Client: The target is a serine O-acetyltransferase from Erysipelotrichales, possibly just one domain of it: MNDLFRQDYEKFSKRKFSIIPCVLRIIKNYELRFLFILRKNQSSNSNIYNTILNHYMNRYGIEINSKKIGGGLQLIHPWGITVNTNAILGINVTLFKGCTIGVIETGKKQGNPNIGDNVTIYANATVCGNIKIGNNSVIASNSFVNFDVPDNSIVIGNPGKIYKKTEGE

My starting design is an antibody Fv, numbered sequentially along each chain: VH: EVQLQQSGPELVKPGASVKMSCKASGYTFTDYDIHWVKQKPGQGLEWIGYIDPFFDEIKYNEKFKGKATLTSDKSSSTAYMELSSLTSEDSAVYYCARGDAAEYWGQGTLVTVSA VL: DIVMTQSPATLSVTPGDRVSLSCRASQSIYRNLHWYRQKSHESPRLLIKYVSQSVSGIPSRFSGSGSGSDFTLSINSVEPEDVGVYYCQNDDKDTLTFGSGTKLEIK

The two are predicted to dock like this:
Amino acid sequence: MNDLFRQDYEKFSKRKFSIIPCVLRIIKNYELRFLFILRKNQSSNSNIYNTILNHYMNRYGIEINSKKIGGGLQLIHPWGITVNTNAILGINVTLFKGCTIGVIETGKKQGNPNIGDNVTIYANATVCGNIKIGNNSVIASNSFVNFDVPDNSIVIGNPGKIYKKTEGE
Amino acid sequence: EVQLQQSGPELVKPGASVKMSCKASGYTFTDYDIHWVKQKPGQGLEWIGYIDPFFDEIKYNEKFKGKATLTSDKSSSTAYMELSSLTSEDSAVYYCARGDAAEYWGQGTLVTVSA
Amino acid sequence: DIVMTQSPATLSVTPGDRVSLSCRASQSIYRNLHWYRQKSHESPRLLIKYVSQSVSGIPSRFSGSGSGSDFTLSINSVEPEDVGVYYCQNDDKDTLTFGSGTKLEIK
Repeated sequence: MNDLFRQDYEKFSKRKFSIIPCVLRIIKNYELRFLFILRKNQSSNSNIYNTILNHYMNRYGIEINSKKIGGGLQLIHPWGITVNTNAILGINVTLFKGCTIGVIETGKKQGNPNIGDNVTIYANATVCGNIKIGNNSVIASNSFVNFDVPDNSIVIGNPGKIYKKTEGE
Repeated sequence: EVQLQQSGPELVKPGASVKMSCKASGYTFTDYDIHWVKQKPGQGLEWIGYIDPFFDEIKYNEKFKGKATLTSDKSSSTAYMELSSLTSEDSAVYYCARGDAAEYWGQGTLVTVSA
Repeated sequence: DIVMTQSPATLSVTPGDRVSLSCRASQSIYRNLHWYRQKSHESPRLLIKYVSQSVSGIPSRFSGSGSGSDFTLSINSVEPEDVGVYYCQNDDKDTLTFGSGTKLEIK
């Protein structure tokens, strides 16, 4: 098991890594199976893992094929999550159902998001374009973000509005 | 506490083989990969390969295919590396280390190849 | 194969200085980059993993940054115990390679 997947496992299970419980949880939990293949595809020069990942993306309705995702990725009810191939995600990012990290193809914000460390993107939120989401920030459910977000921020609404994150939030 | 205890120094003749050990303690041996690293005197570090003791998955640096052979024994929590057809270029310290980001290292095994 | 180039080869500093050690990859890699320090006659010690992740037992004066092909290890206030050789390591795309090393010396 590579160290990135171990970080994912520990976030998923809330337990220290141990191989036998991990294998059993991979068997029972499709989110963890998806993460296992994602990390194999991220660390391998072989196209076989990309083929397997494409199969699982289609089967589970999860579109994540970026190789630029830090450890401790947490997927919560991950149906309909879409992450553009060129998006960059830091460590300990949490993604909820239906959220989108997308490309903007033309114009002032052309490009892909760069998501910082310890960011949570809640259900059906959209983050798109050549923007930076600062560390420890939260994107609330159904929010739309196509602008830079500072560290330690909360974004709410469509269009999104930035608020400062209070201690412990 | 996690420890990787390596076997002692080896003085060997050219053309011979040597097998060294890396005994793990303080954790479940099969939970982590064991990596092997070469360091010639006064020089940098060179990755040889790894073994995953749970799946028996082995990966070699292409430079060391045919030179190094990695094995493990789950019952003794020990990883092994064998170097074959030794030359003076194989004289080095050899480390074992746990994990991709190697948080724990053995103390090293000095191999000296002399005519 | 990905070649890791470190600069400078030797860095002489005064205790209390802020220093930066550079590591450049011959191809763009993501965050599978780690930093080690090796003191004389010792095994290497992991300082920073995955570009910027802290390691238990390592002083907070060590930090890492970078992306793509350019990576930096920073020491915000060098102490005499920081003398040694610093290596970066790539483990991306089934390739594990170490940089050439930067020797840190105290003036």

How does it sit on the target?

Consultant: The prediction cannot place it reliably. All structures and binding changes here are computed, not measured. Each design is compared with the parent, the best design so far.

Client: What does heavy p.Phe55Met + light p.Ser52Gly do?

Consultant: Predicted affinity falls. Heavy CDR-H2 trades an aromatic ring for a flexible chain, and light CDR-L2 loses a hydroxyl. Neither design settles on the target, so contacts cannot explain the drop. The starting design remains the parent.

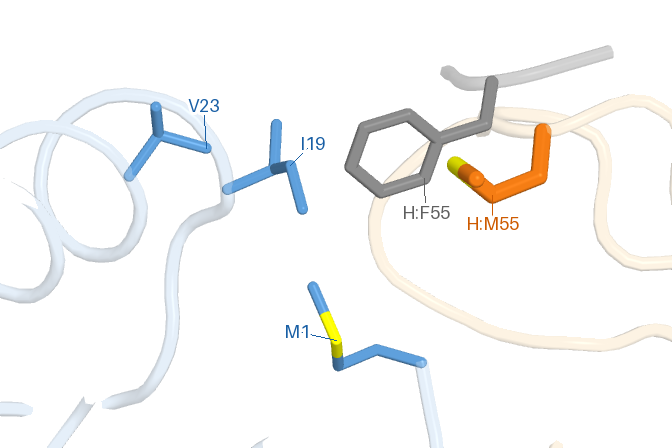
Heavy p.Phe55Met near target Met1, Ile19 and Val23, with the old side chain gray, the new one orange and target residues blue. Throughout, dashed lines are the polar contacts of just the one model drawn; the discussion ignores those that don't recur across predictions.

Client: And heavy p.Thr30Ile?

Consultant: It is predicted to improve binding greatly. A definite pose appears, with heavy Ile30 in CDR-H1 resting against Ile19 on a target helix. Replacing threonine's hydroxyl with hydrocarbon probably suits that nonpolar surface. This becomes the parent.

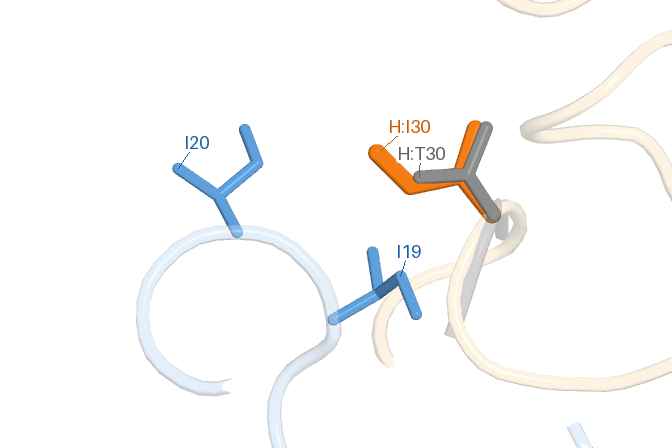
Heavy p.Thr30Ile with target Ile19 and Ile20.

Client: What about heavy p.Tyr32Glu + light p.Tyr50Ile?

Consultant: Predicted affinity falls sharply. In the parent, heavy Tyr32 lies against target Arg6, and light Tyr50, in CDR-L2, against target Asp3 and Leu4. Without these rings there is no reliable pose, even though glutamate could in principle pair with arginine. Either mutation could be responsible, and neither is kept.

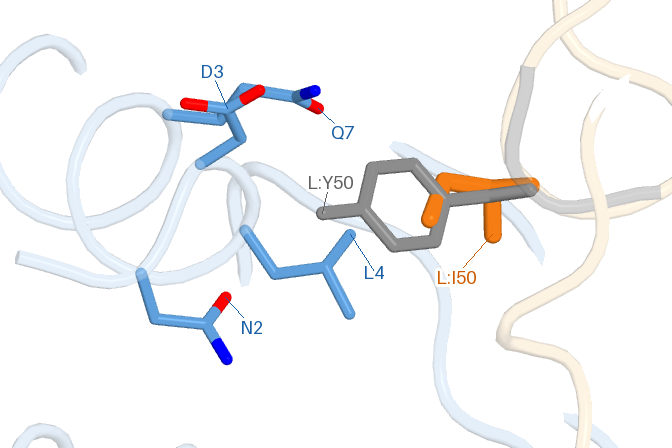
Light p.Tyr50Ile, laid onto the parent's pose, with target Asn2, Asp3, Leu4 and Gln7.

Client: How does heavy p.Gly99Ser + heavy p.Ala101Ser fare?

Consultant: Predicted affinity rises. In CDR-H3, Gly99 only grazed target Asp3, and Ala101 hydrogen-bonded to it through the backbone. Now heavy Ser99 hydrogen-bonds to target Asp3 and Arg6, and heavy Ser101 offers Asp3 its side chain. Heavy Asp33 also gains a salt bridge to target Arg6, and heavy Phe54 meets target Ile20. Small hydroxyls seem to suit this charged helix, though the serines' shares cannot be separated. Both are carried forward.

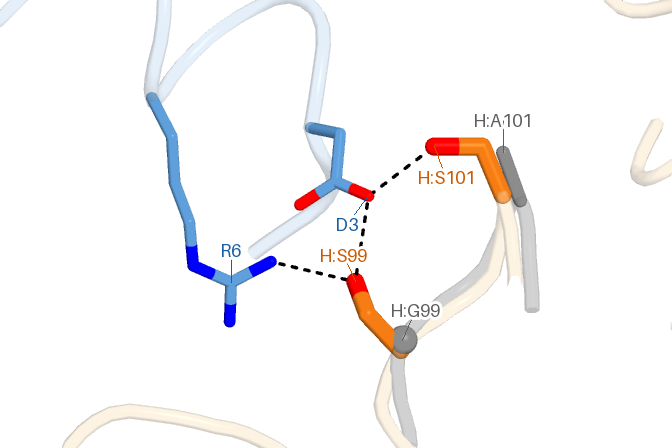
Heavy p.Gly99Ser + heavy p.Ala101Ser with target Asp3 and Arg6.

Client: What happens with light p.Arg31Tyr + light p.Tyr50Pro?

Consultant: The pair is predicted to impair binding severely. Light Arg31, in CDR-L1, brushed the target loops around Lys68 and Ile88, while light Tyr50 covered target Asp3 and Leu4 and hydrogen-bonded to Leu4's backbone. Proline has neither that reach nor a hydroxyl, but losing arginine's charge may matter too. The pose becomes uncertain, and the parent stays.

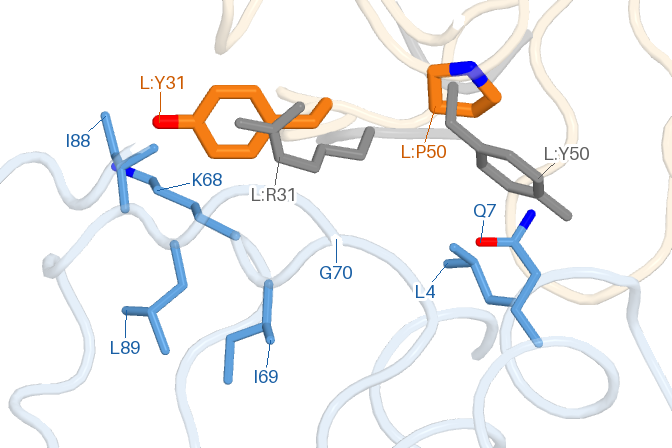
Light p.Arg31Tyr + light p.Tyr50Pro, laid onto the parent's pose, with target Leu4, Gln7, Lys68, Ile69, Gly70, Ile88 and Leu89.

Client: And light p.Tyr30Phe + light p.Val51Ala?

Consultant: This design is predicted to improve binding. Light Tyr30, in CDR-L1, lay against target Lys67 and Lys68; Phe30 lies against Lys68, Ile69 and Ile88, a greasier setting that plausibly suits a ring without a hydroxyl. Light position 51 makes no lasting contact either way, though an indirect effect is possible.

Light Arg31 gains a salt bridge to target Asp117, and heavy Phe55 meets target Ile19. Less favorably, heavy Phe54 leaves target Ile20, and light Lys93 nears the similarly charged target Lys67. This is the new parent.

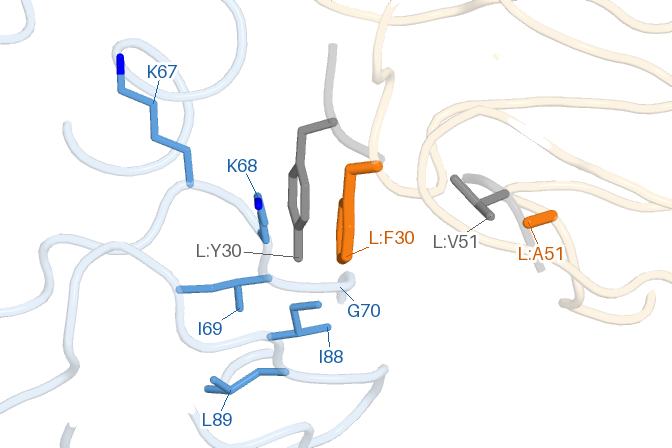
Light p.Tyr30Phe + light p.Val51Ala with target Lys67, Lys68, Ile69, Gly70, Ile88 and Leu89.

Client: What about heavy p.Tyr32Ile + light p.Tyr50Val?

Consultant: Predicted affinity falls steeply, and no dependable pose remains. Branched aliphatic side chains may be poor substitutes for the broad rings lying on target Arg6, Asp3 and Leu4. Again the tyrosines change together, so neither can be singled out. The parent keeps both.

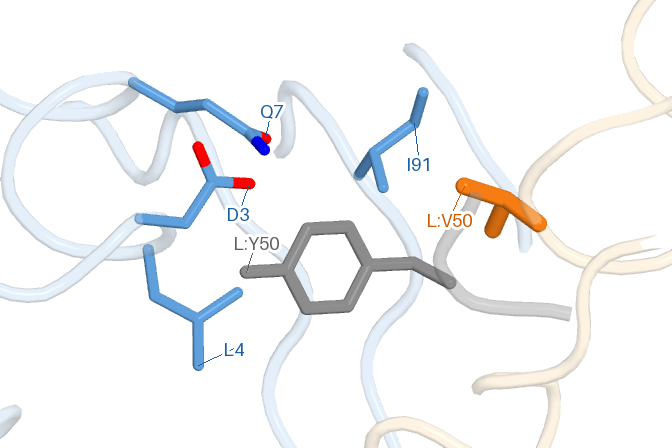
Light p.Tyr50Val with target Asp3, Leu4, Gln7 and Ile91.

Client: What does heavy p.Phe55Gly do?

Consultant: It is predicted to impair binding greatly. Heavy Phe55 touched target Ile19; glycine holds no steady contact, and the pose shifts. Light Lys93 moves away from target Lys67, but that does not rescue the design. The ring may support the shape of CDR-H2 as well as supplying nonpolar surface, so it stays.

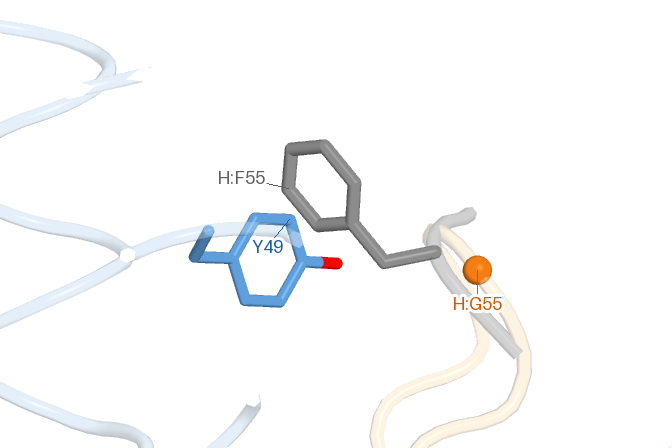
Heavy p.Phe55Gly, with the parent laid onto the new pose and target Tyr49 drawn.

Client: And heavy p.Glu57Ser?

Consultant: Predicted affinity is essentially unchanged. Heavy Glu57, in CDR-H2, only skimmed target Lys40, and serine makes no stable contact, so this position seems peripheral. Heavy Phe55 also loses its contact with target Ile19, which suggests that this contact alone does not explain the cost of glycine at 55. The parent stands.

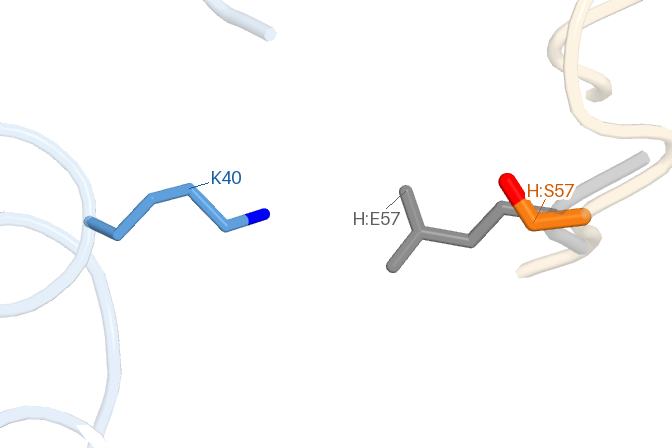
Heavy p.Glu57Ser with target Lys40.

Client: How about light p.Gln53Leu?

Consultant: On its own, it is predicted to impair binding severely. Light Gln53, in CDR-L2, hydrogen-bonds to target Gln7 while resting on target Ile91. Leucine is similar in size but cannot make that bond, and the design has no clear pose. The amide probably matters, and glutamine is retained.

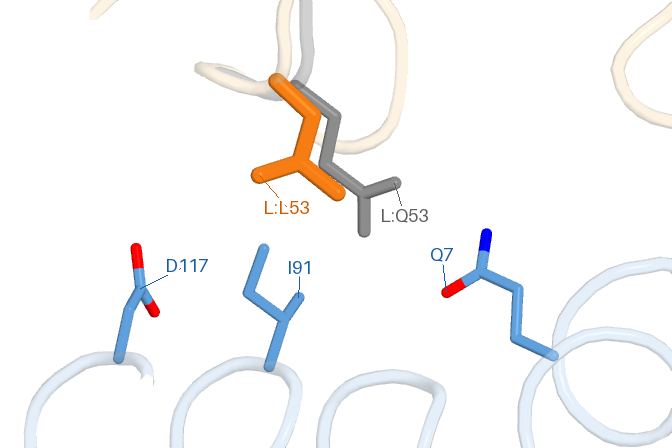
Light p.Gln53Leu, laid onto the parent's pose, with target Gln7, Ile91 and Asp117.

Client: What comes of heavy p.Ser101Thr + light p.Phe30Tyr?

Consultant: Predicted affinity falls. Heavy Thr101 merely touches target Asp3, where serine hydrogen-bonded. Light Tyr30 gains hydrogen bonds to the target backbone at Lys68, Gly70 and Leu89 but gives up Ile88. Light Lys49 gains a salt bridge to target Asp3, and light Asp94 a backbone bond to target Ser43. Meanwhile heavy Asp31 loses target Arg6 and Phe17, and heavy Phe55 loses target Ile19. The new polar contacts apparently do not offset the losses, and neither mutation is adopted.

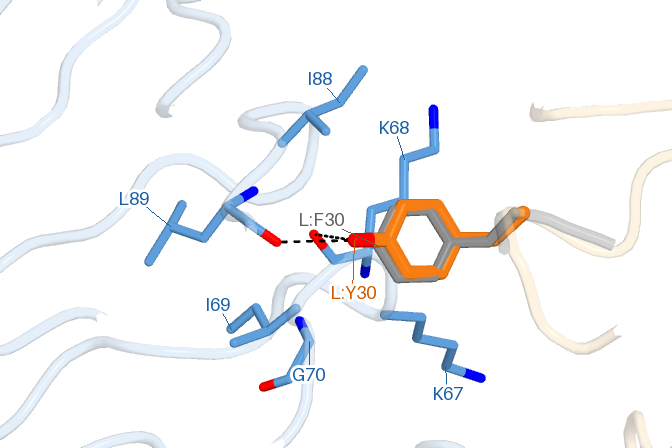
Light p.Phe30Tyr with target Lys67, Lys68, Ile69, Gly70, Ile88 and Leu89.

Client: And heavy p.Asp33Gln + heavy p.Glu57Gln?

Consultant: There is a large fall in predicted affinity. Neither glutamine keeps a steady contact, so heavy Asp33's salt bridge to target Arg6 disappears. Heavy Asp31's backbone bond to Arg6, heavy Ser99's bond to target Asp3 and heavy Phe55's contact with target Ile19 go too, although heavy Asp31 gains a bond to target Ser18 and heavy Tyr32 meets target Phe17. Since heavy position 57 tolerated serine, the lost charge at 33 is the likelier cause. The parent is unchanged.

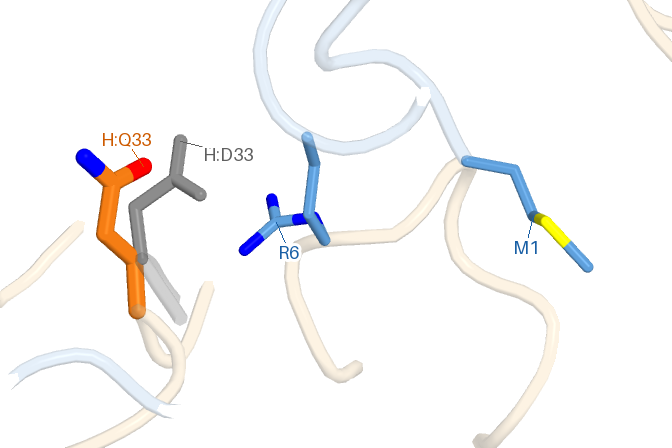
Heavy p.Asp33Gln with target Met1 and Arg6.

Client: What about heavy p.Ile30Gln + light p.Phe30Leu?

Consultant: Together they are predicted to impair binding greatly, leaving no trustworthy pose. Heavy Ile30 sat on target Ile19 and Ile20, where a polar amide should fit poorly. Light Phe30 spanned target Lys68, Ile69 and Ile88, which leucine may cover less well. Either could account for the loss, and both are dropped.

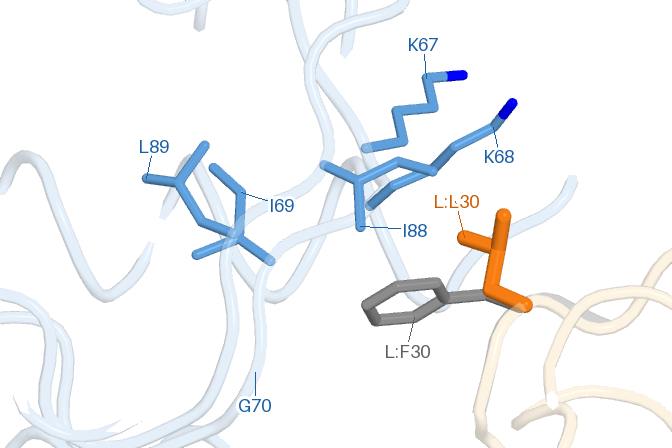
Light p.Phe30Leu, laid onto the parent's pose, with target Lys67, Lys68, Ile69, Gly70, Ile88 and Leu89.

Client: And heavy p.Ser101Tyr?

Consultant: Predicted affinity falls. Tyrosine leans on target Asp3 without serine's backbone and side-chain hydrogen bonds. Heavy Ser99 also loses its bonds to target Asp3 and Arg6, and heavy Phe55 slips off target Ile19. As with threonine, extra bulk seems to disturb the hydrogen bonding even though a hydroxyl remains. Serine stays.

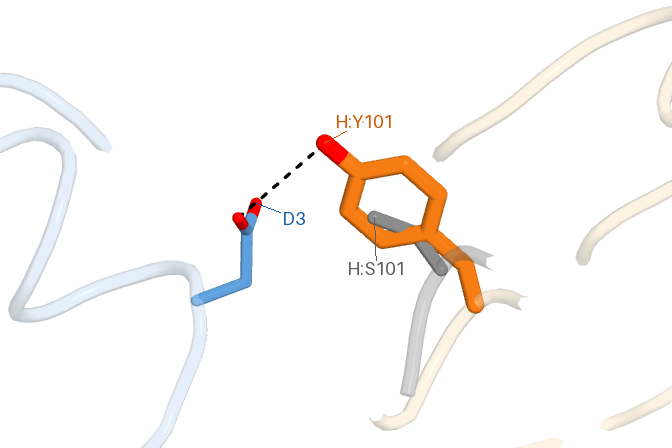
Heavy p.Ser101Tyr with target Asp3.

Client: Which design is best overall?

Consultant: The one carrying heavy p.Thr30Ile + heavy p.Gly99Ser + heavy p.Ala101Ser + light p.Tyr30Phe + light p.Val51Ala. Its predicted affinity is far above the start's, and its interface is confidently modelled: VH: EVQLQQSGPELVKPGASVKMSCKASGYTFIDYDIHWVKQKPGQGLEWIGYIDPFFDEIKYNEKFKGKATLTSDKSSSTAYMELSSLTSEDSAVYYCARSDSAEYWGQGTLVTVSA VL: DIVMTQSPATLSVTPGDRVSLSCRASQSIFRNLHWYRQKSHESPRLLIKYASQSVSGIPSRFSGSGSGSDFTLSINSVEPEDVGVYYCQNDDKDTLTFGSGTKLEIK

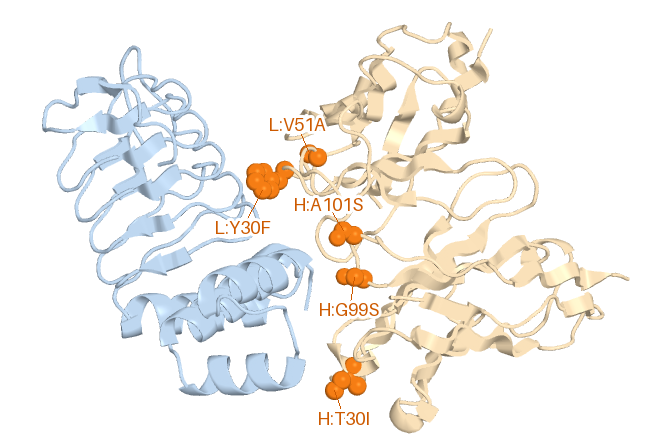
The whole final complex, target pale blue and binder pale orange, with side chains that differ from the start as orange spheres.

Client: So what does this target want from a binder?

Consultant: On the target's N-terminal helix, the predictions favor precise polar partners: small serines at heavy 99 and 101 for target Asp3, an acid at heavy 33 for target Arg6, and an amide at light 53 for target Gln7. They also favor keeping the tyrosines at heavy 32 and light 50 against that helix, though neither is tested alone.

The target's Ile19, Ile20 and Val23 patch suits nonpolar side chains: isoleucine at heavy 30, the clearest single gain, alongside phenylalanines at heavy 54 and 55. On the target loops, the favored design has phenylalanine at light 30 against Ile69 and Ile88, and arginine at light 31 paired with Asp117. Heavy 57 appears to contribute little.

The predictions argue against enlarging heavy 101, stripping the side chain from heavy 55 or putting leucine at light 53. Less certainly, because those mutations come in pairs, they disfavor neutralizing heavy 33, making heavy 30 polar or removing the interface rings.